Fitting an antibody to an anti-sigma factor antagonist

This site on an anti-sigma factor antagonist from a Rhodospirillales bacterium posed a problem of mixed chemistry. Greasy side chains lay among charged ones, so a binder had to cover the former without stranding the latter away from water. All structures and changes in binding described here were computed, with a model judging predicted interfaces, and none was measured.

The target: MDLPSETTGDIVIISPAGRIDHNSAEVFTDAIVSHVDNCAESNQKAIIDMSGVTYMSSVGLRALMIAAKRSKELDVQIVVAGMQPEMKEIFEISRFHLIFDTYASVFDATTELSQ

The starting antibody Fv: VH: QVQLVETGGGLVQPGGSLRLSCEASEITFGIYVMTWVRQAPGKGLEWVSLIFNIGWESLSDSLKGRFTVSRDNSKNTMNLEMNSLRAGDTAVYYCARYSDGPIHAMDVWGQGTTVTVSS VL: AIQLTQSPSSLSASVGDRVTITCQATHDVENYLNWYQQKPGKAPKLLIYDASKLHTGVPSRFSGSGFGTTFTFTISSLQPEDIATYFCHQDKSSRMIFGPGTKVEIK

This is the structural model for those sequences.
Amino acid sequence: MDLPSETTGDIVIISPAGRIDHNSAEVFTDAIVSHVDNCAESNQKAIIDMSGVTYMSSVGLRALMIAAKRSKELDVQIVVAGMQPEMKEIFEISRFHLIFDTYASVFDATTELSQ
Amino acid sequence: QVQLVETGGGLVQPGGSLRLSCEASEITFGIYVMTWVRQAPGKGLEWVSLIFNIGWESLSDSLKGRFTVSRDNSKNTMNLEMNSLRAGDTAVYYCARYSDGPIHAMDVWGQGTTVTVSS
Amino acid sequence: AIQLTQSPSSLSASVGDRVTITCQATHDVENYLNWYQQKPGKAPKLLIYDASKLHTGVPSRFSGSGFGTTFTFTISSLQPEDIATYFCHQDKSSRMIFGPGTKVEIK
Repeated sequence: MDLPSETTGDIVIISPAGRIDHNSAEVFTDAIVSHVDNCAESNQKAIIDMSGVTYMSSVGLRALMIAAKRSKELDVQIVVAGMQPEMKEIFEISRFHLIFDTYASVFDATTELSQ
Repeated sequence: QVQLVETGGGLVQPGGSLRLSCEASEITFGIYVMTWVRQAPGKGLEWVSLIFNIGWESLSDSLKGRFTVSRDNSKNTMNLEMNSLRAGDTAVYYCARYSDGPIHAMDVWGQGTTVTVSS
Repeated sequence: AIQLTQSPSSLSASVGDRVTITCQATHDVENYLNWYQQKPGKAPKLLIYDASKLHTGVPSRFSGSGFGTTFTFTISSLQPEDIATYFCHQDKSSRMIFGPGTKVEIK
């Protein structure tokens, strides 16, 4: 099961949605890691568009940590954009802003990564 | 009261290695993100590395391949292994605790340990 | 990558003076900007977090303000024990970046 994605230039925008909990976290992990691998092969950068994500459990946060490890191994730049206020708070409490650069919108993230 | 104590600094020749250790006095060490920050003589603060309680780590780009950060939560320690040392690595090395909760800053710092790279 | 500058690089002021230090970021850091004090020979100490919030135990003569790219740190009435170097630190980026520091001395 793949996450919806779009490509603009050398940037891939990955758009998960809904709840990422115990039941969906493994599928989410596999899909995100697959996108990171593809970005490495194609010399692309990735934006995770979180605007459609309403909830992420601790297992879902661990999935993002796995993706961060993979992206570091492959030297793939991956950033997060469009978090809803509740999700932004979860990121900050979990210190994930130290792992992923975050942006208010996909447009802001795309602008930064296009430099 | 939380205290952080760095050890392992000293004089080393260029190309040499050192292992720095940071020991925390608090049993809850294992819930914190921990950091290394260095300060060359007369200069400002430079971030070296961080490491999450679960082991995910990041290093400054210029230090990758030469430095490695690790932690042992059962011993309340964080370590910095420094290899291929250069004169530019001469600094006081601080360990610091990244705060838990609403504060997004390093709220506890050790006294530092001095590394001098000189022939 | 986000870079920080501070102005002035150093200053001298009299006891009781109002002291102001500016930190500039090259990119929007929202309110993720902290201030540390480092007295000579000592480790840094957190004073201000989230641009304007006083850390526990910090005297009320210290304050901070700003959002986005421009931030101000103020000592409302300089005291002899405030001789130190002051650093801003941004926490927006996954890279922890410090400003170059501002050295504060008494005339």

Numbering is sequential along each chain. Antibody residues are marked heavy or light, and unmarked residues belong to the target. Each step began from the best design so far, the parent.

The first step made heavy Y98F and heavy S99G in CDR-H3. The tyrosine had rested against R95 and L98 and hydrogen-bonded to H97, while the serine's backbone had bonded to R95. The pair scored below the parent. Glycine kept the backbone bond, but phenylalanine touched only L98, and heavy G101 and heavy H104 lost bonds to R95. A looser hold on that arginine probably mattered.

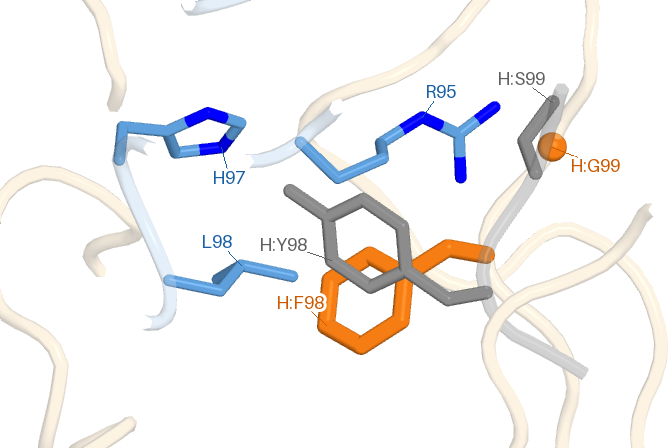
Heavy Y98F and heavy S99G beside R95, H97 and L98, with old side chains gray, new ones orange and target residues blue. These views use one predicted model apiece and draw its polar contacts as dashes; the text follows the consensus of the predictions, so the two can differ.

Next came heavy I54V, at a CDR-H2 contact with M65, and light E30I, at a CDR-L1 salt bridge to K88. The result was a predicted loss. Valine still met M65 and added a backbone bond to K69, but isoleucine found no lasting partner. The missing salt bridge, along with lost bonds to H97, may have been responsible.

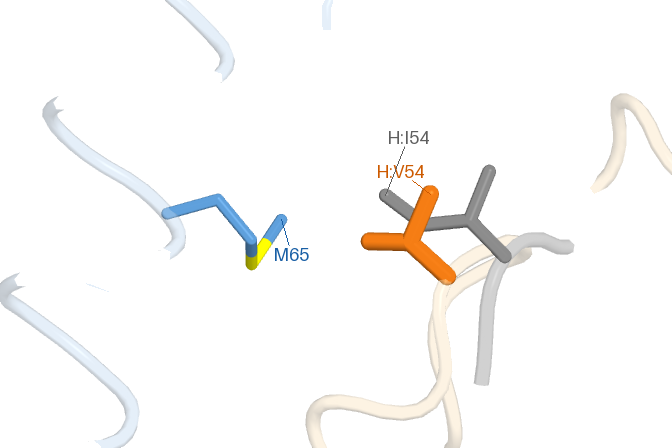
Heavy I54V next to M65.

Heavy W56Y was paired with light K92R. The CDR-H2 tryptophan had covered M65, A68, K69, K72 and I99, whereas the CDR-L3 lysine had only grazed H97 and T102. This design scored above the parent and replaced it. Tyrosine covered the same patch, and arginine hydrogen-bonded to both the backbone and side chain of T102. Its branched donor group plausibly helped, though neither replacement was tested alone.

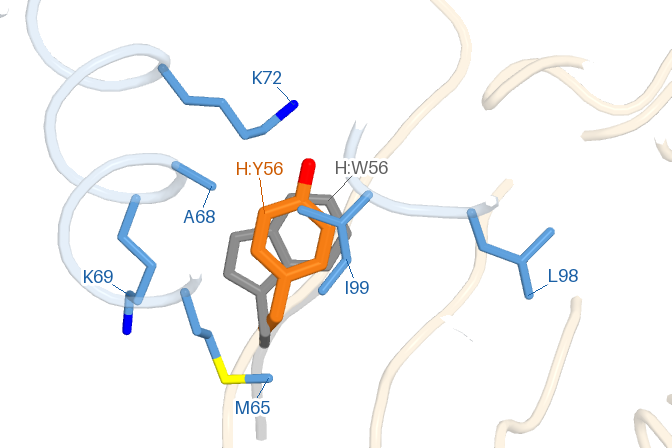
Heavy W56Y among M65, A68, K69, K72, L98 and I99.

Heavy Y98F returned with light Y32F, removing hydroxyls that had bonded to H97 and E92, respectively. A loss was predicted. The light-chain ring lay against E92 and H97 without a hydrogen bond, and the heavy-chain ring again kept only L98. Packing apparently did not repay the polar contacts given up.

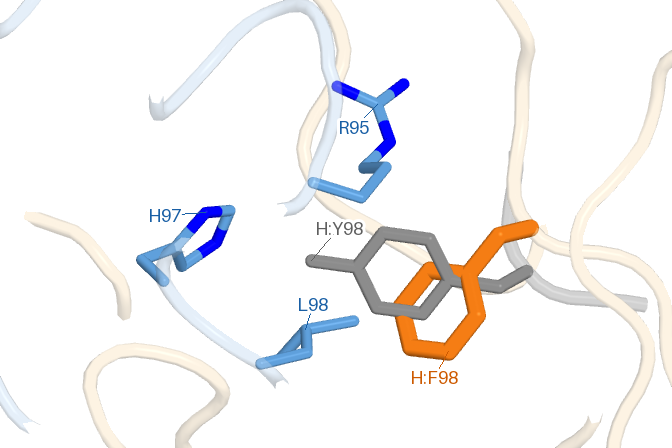
Heavy Y98F with R95, H97 and L98.

The following step combined heavy S58W and light S94L. The heavy serine had scarcely reached K72, while the light serine had touched L98 and bonded to D101 through backbone and side chain. The variant scored far below the parent. It could not be placed reliably on the target, so crowding by the larger side chains remained only a guess.

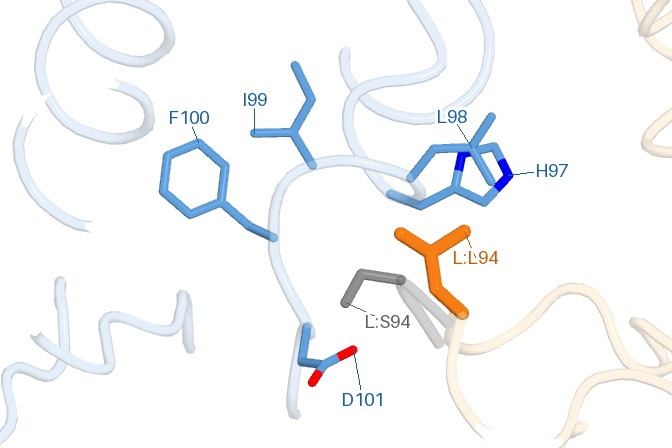
Light S94L laid onto the parent's pose, near H97, L98, I99, F100 and D101.

Heavy Y98W and light Y32N then replaced the tyrosine facing R95, H97 and L98 and the one bonded to E92. Together they brought a predicted loss. Tryptophan met only L98, and asparagine hardly reached E92 or H97, suggesting that one was the wrong shape and the other too short.

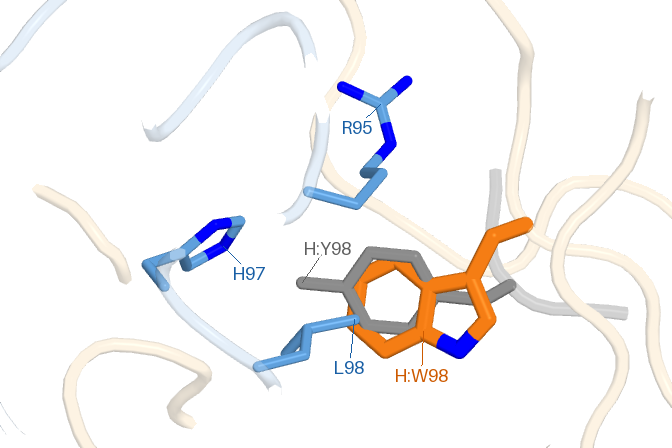
Heavy Y98W alongside R95, H97 and L98.

Heavy I54T and light S94T put threonine at the contact with M65 and at the contact with L98 and D101. A predicted gain made this the new parent. Heavy T54 still touched M65, while light T94 kept the bonds to D101 and nestled against L98, I99, F100 and D101. Its added methyl probably improved the fit, and the pair advanced even though heavy Y98 and light D91 lost side-chain bonds to H97.

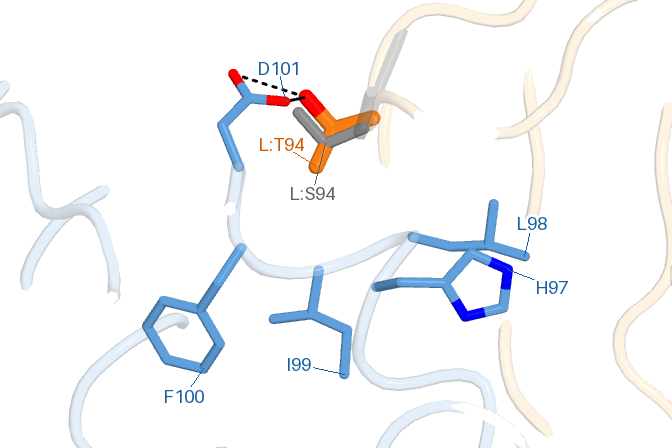
Light S94T beside H97, L98, I99, F100 and D101.

In CDR-H3, heavy Y98L and heavy S99M changed the ring lying on R95 and L98 and the neighbor whose backbone bonded to R95. The predicted loss was large. Methionine preserved that bond, but leucine made only glancing contact. CDR-H2 also lost contacts with M65, K69 and K72, hinting that the disturbance had spread.

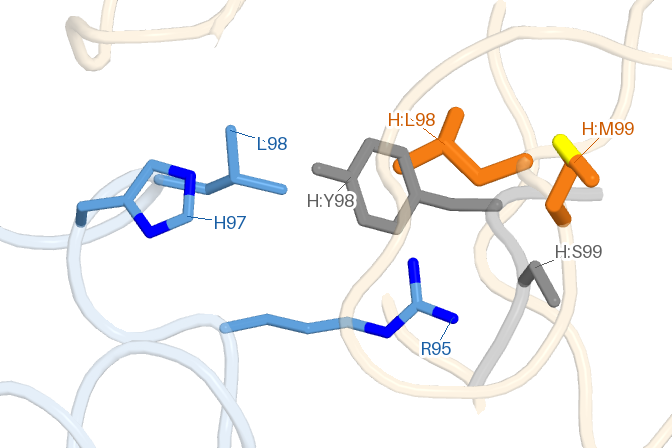
Heavy Y98L and heavy S99M near R95, H97 and L98.

Heavy Y56F altered the ring on the patch around A68 and K72, and light Y32M removed the tyrosine bonded to E92. The design scored about level with the parent, which was kept. Phenylalanine lost K72 and methionine touched H97 in place of E92. Hydrogen bonds regained elsewhere, to H97 and the E92 backbone, may have compensated.

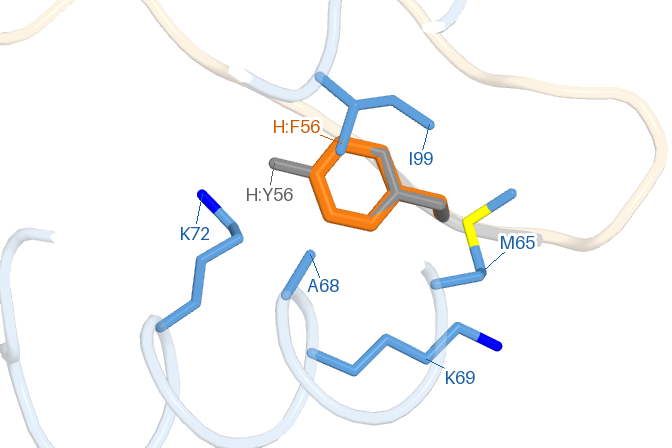
Heavy Y56F among M65, A68, K69, K72 and I99.

Then came heavy Y98I, at the contact with R95 and L98, and light R92T, at the bonds to T102. This pair scored far below the parent. Isoleucine retained only R95, and threonine made no stable contact, presumably lacking arginine's reach. Either change could have been costly.

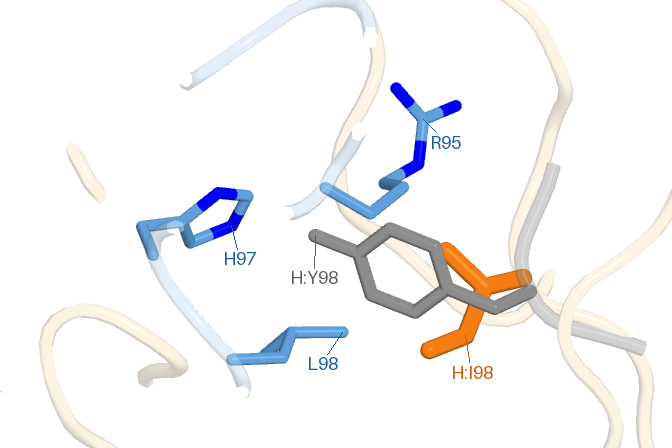
Heavy Y98I with R95, H97 and L98.

Heavy Y56F, at the patch around A68 and K72, was tried again with light T94V, where threonine's hydroxyl had bonded to D101. The outcome was a predicted loss. Phenylalanine again let go of K72. Valine, nearly threonine's shape, kept the packing and backbone bond but lost the side-chain bond. Since heavy Y56F had been tolerated with another partner, the threonine hydroxyl seemed the likelier cause.

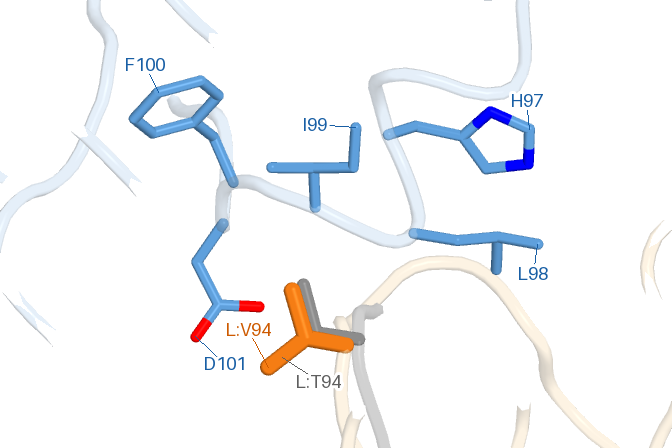
Light T94V near H97, L98, I99, F100 and D101.

Heavy H104Q was combined with light D91V. In this parent the histidine only brushed E92, R95 and H97, and the aspartate bonded to H97 through its backbone. The design scored above the parent, and both replacements were carried forward. Glutamine bonded to H97 and the E92 backbone and leaned on R95, while valine barely met H97 and L98. The flexible amide probably suited this polar cluster, though removing an aspartate from beside the interface may also have helped.

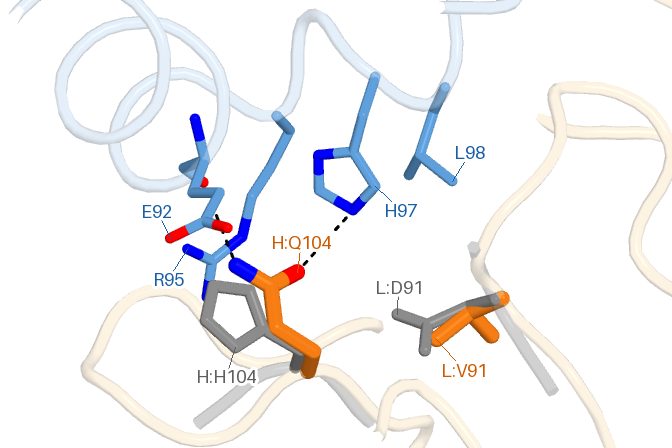
Heavy H104Q and light D91V with E92, R95, H97 and L98.

Light H27T and light M96Y replaced a histidine that skimmed E112 and a methionine that rested on L98. They scored below the parent. Threonine had no consistent partner, while tyrosine kept L98 and added a bond to its backbone. These contacts did not explain the loss.

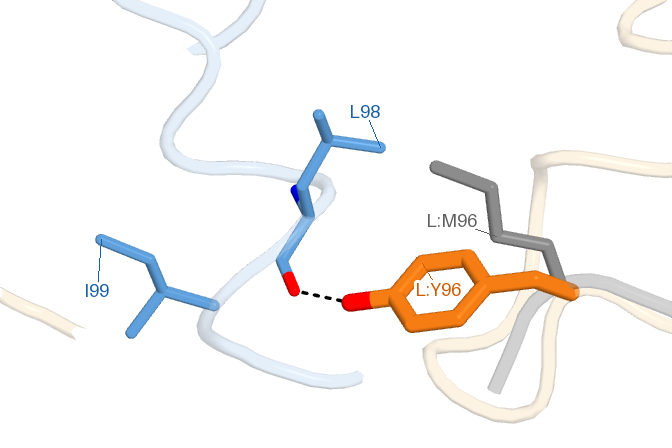
Light M96Y beside L98 and I99.

Heavy L50D and heavy Y98W changed a leucine at the edge of L98 and the tyrosine against R95 and L98. A large predicted loss followed. Aspartate found no steady partner, tryptophan lost R95, and light M96 came away from L98. An unpaired charge near a greasy patch was a plausible added penalty.

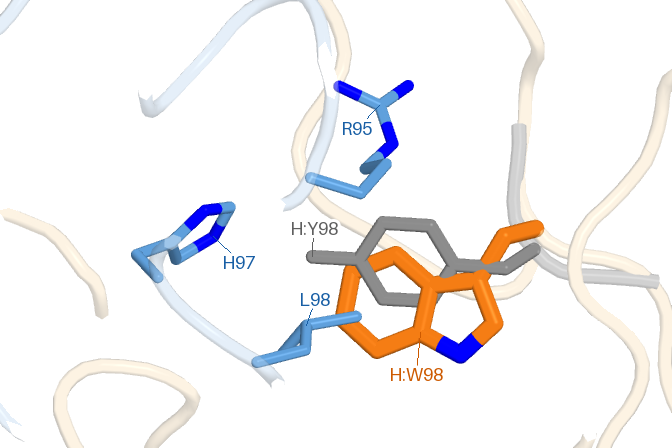
Heavy Y98W near R95, H97 and L98.

The best design carried heavy I54T, W56Y and H104Q with light D91V, K92R and S94T. It scored far above the start, and its interface was predicted with confidence.

Its sequence: VH: QVQLVETGGGLVQPGGSLRLSCEASEITFGIYVMTWVRQAPGKGLEWVSLIFNTGYESLSDSLKGRFTVSRDNSKNTMNLEMNSLRAGDTAVYYCARYSDGPIQAMDVWGQGTTVTVSS VL: AIQLTQSPSSLSASVGDRVTITCQATHDVENYLNWYQQKPGKAPKLLIYDASKLHTGVPSRFSGSGFGTTFTFTISSLQPEDIATYFCHQVRSTRMIFGPGTKVEIK

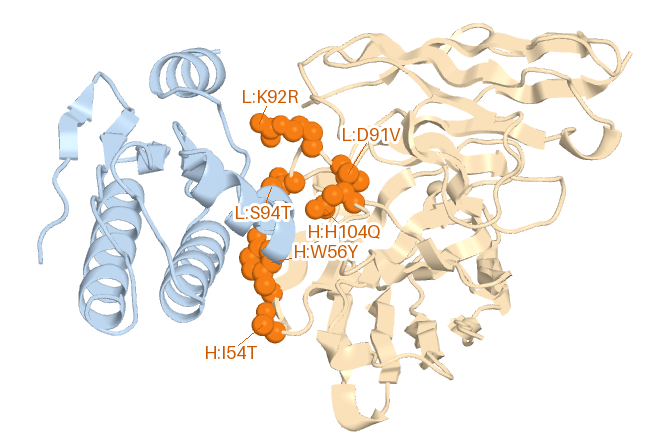
The final complex, with the target pale blue, the binder pale orange and side chains that differ from the start as orange spheres.

The predictions favored a binder that surrounded R95 and L98, using aromatic rings at heavy 52 and 98, methionine at light 96, and CDR-H3 backbone bonds to the arginine. Around that center they favored tyrosine at heavy 56 for the helical patch, glutamine at heavy 104, a long donor at light 92 for T102, and a small, branched hydroxyl side chain at light 94 for D101. Glutamates at heavy 57 and light 30 paired with K72 and K88.

Because replacements came in pairs, these preferences remained inferences. Still, every design that gave up heavy Y98 scored below its parent, and the predictions also argued against bulk at heavy 58 together with light 94, an acid at heavy 50, and side chains too short to reach their polar partners.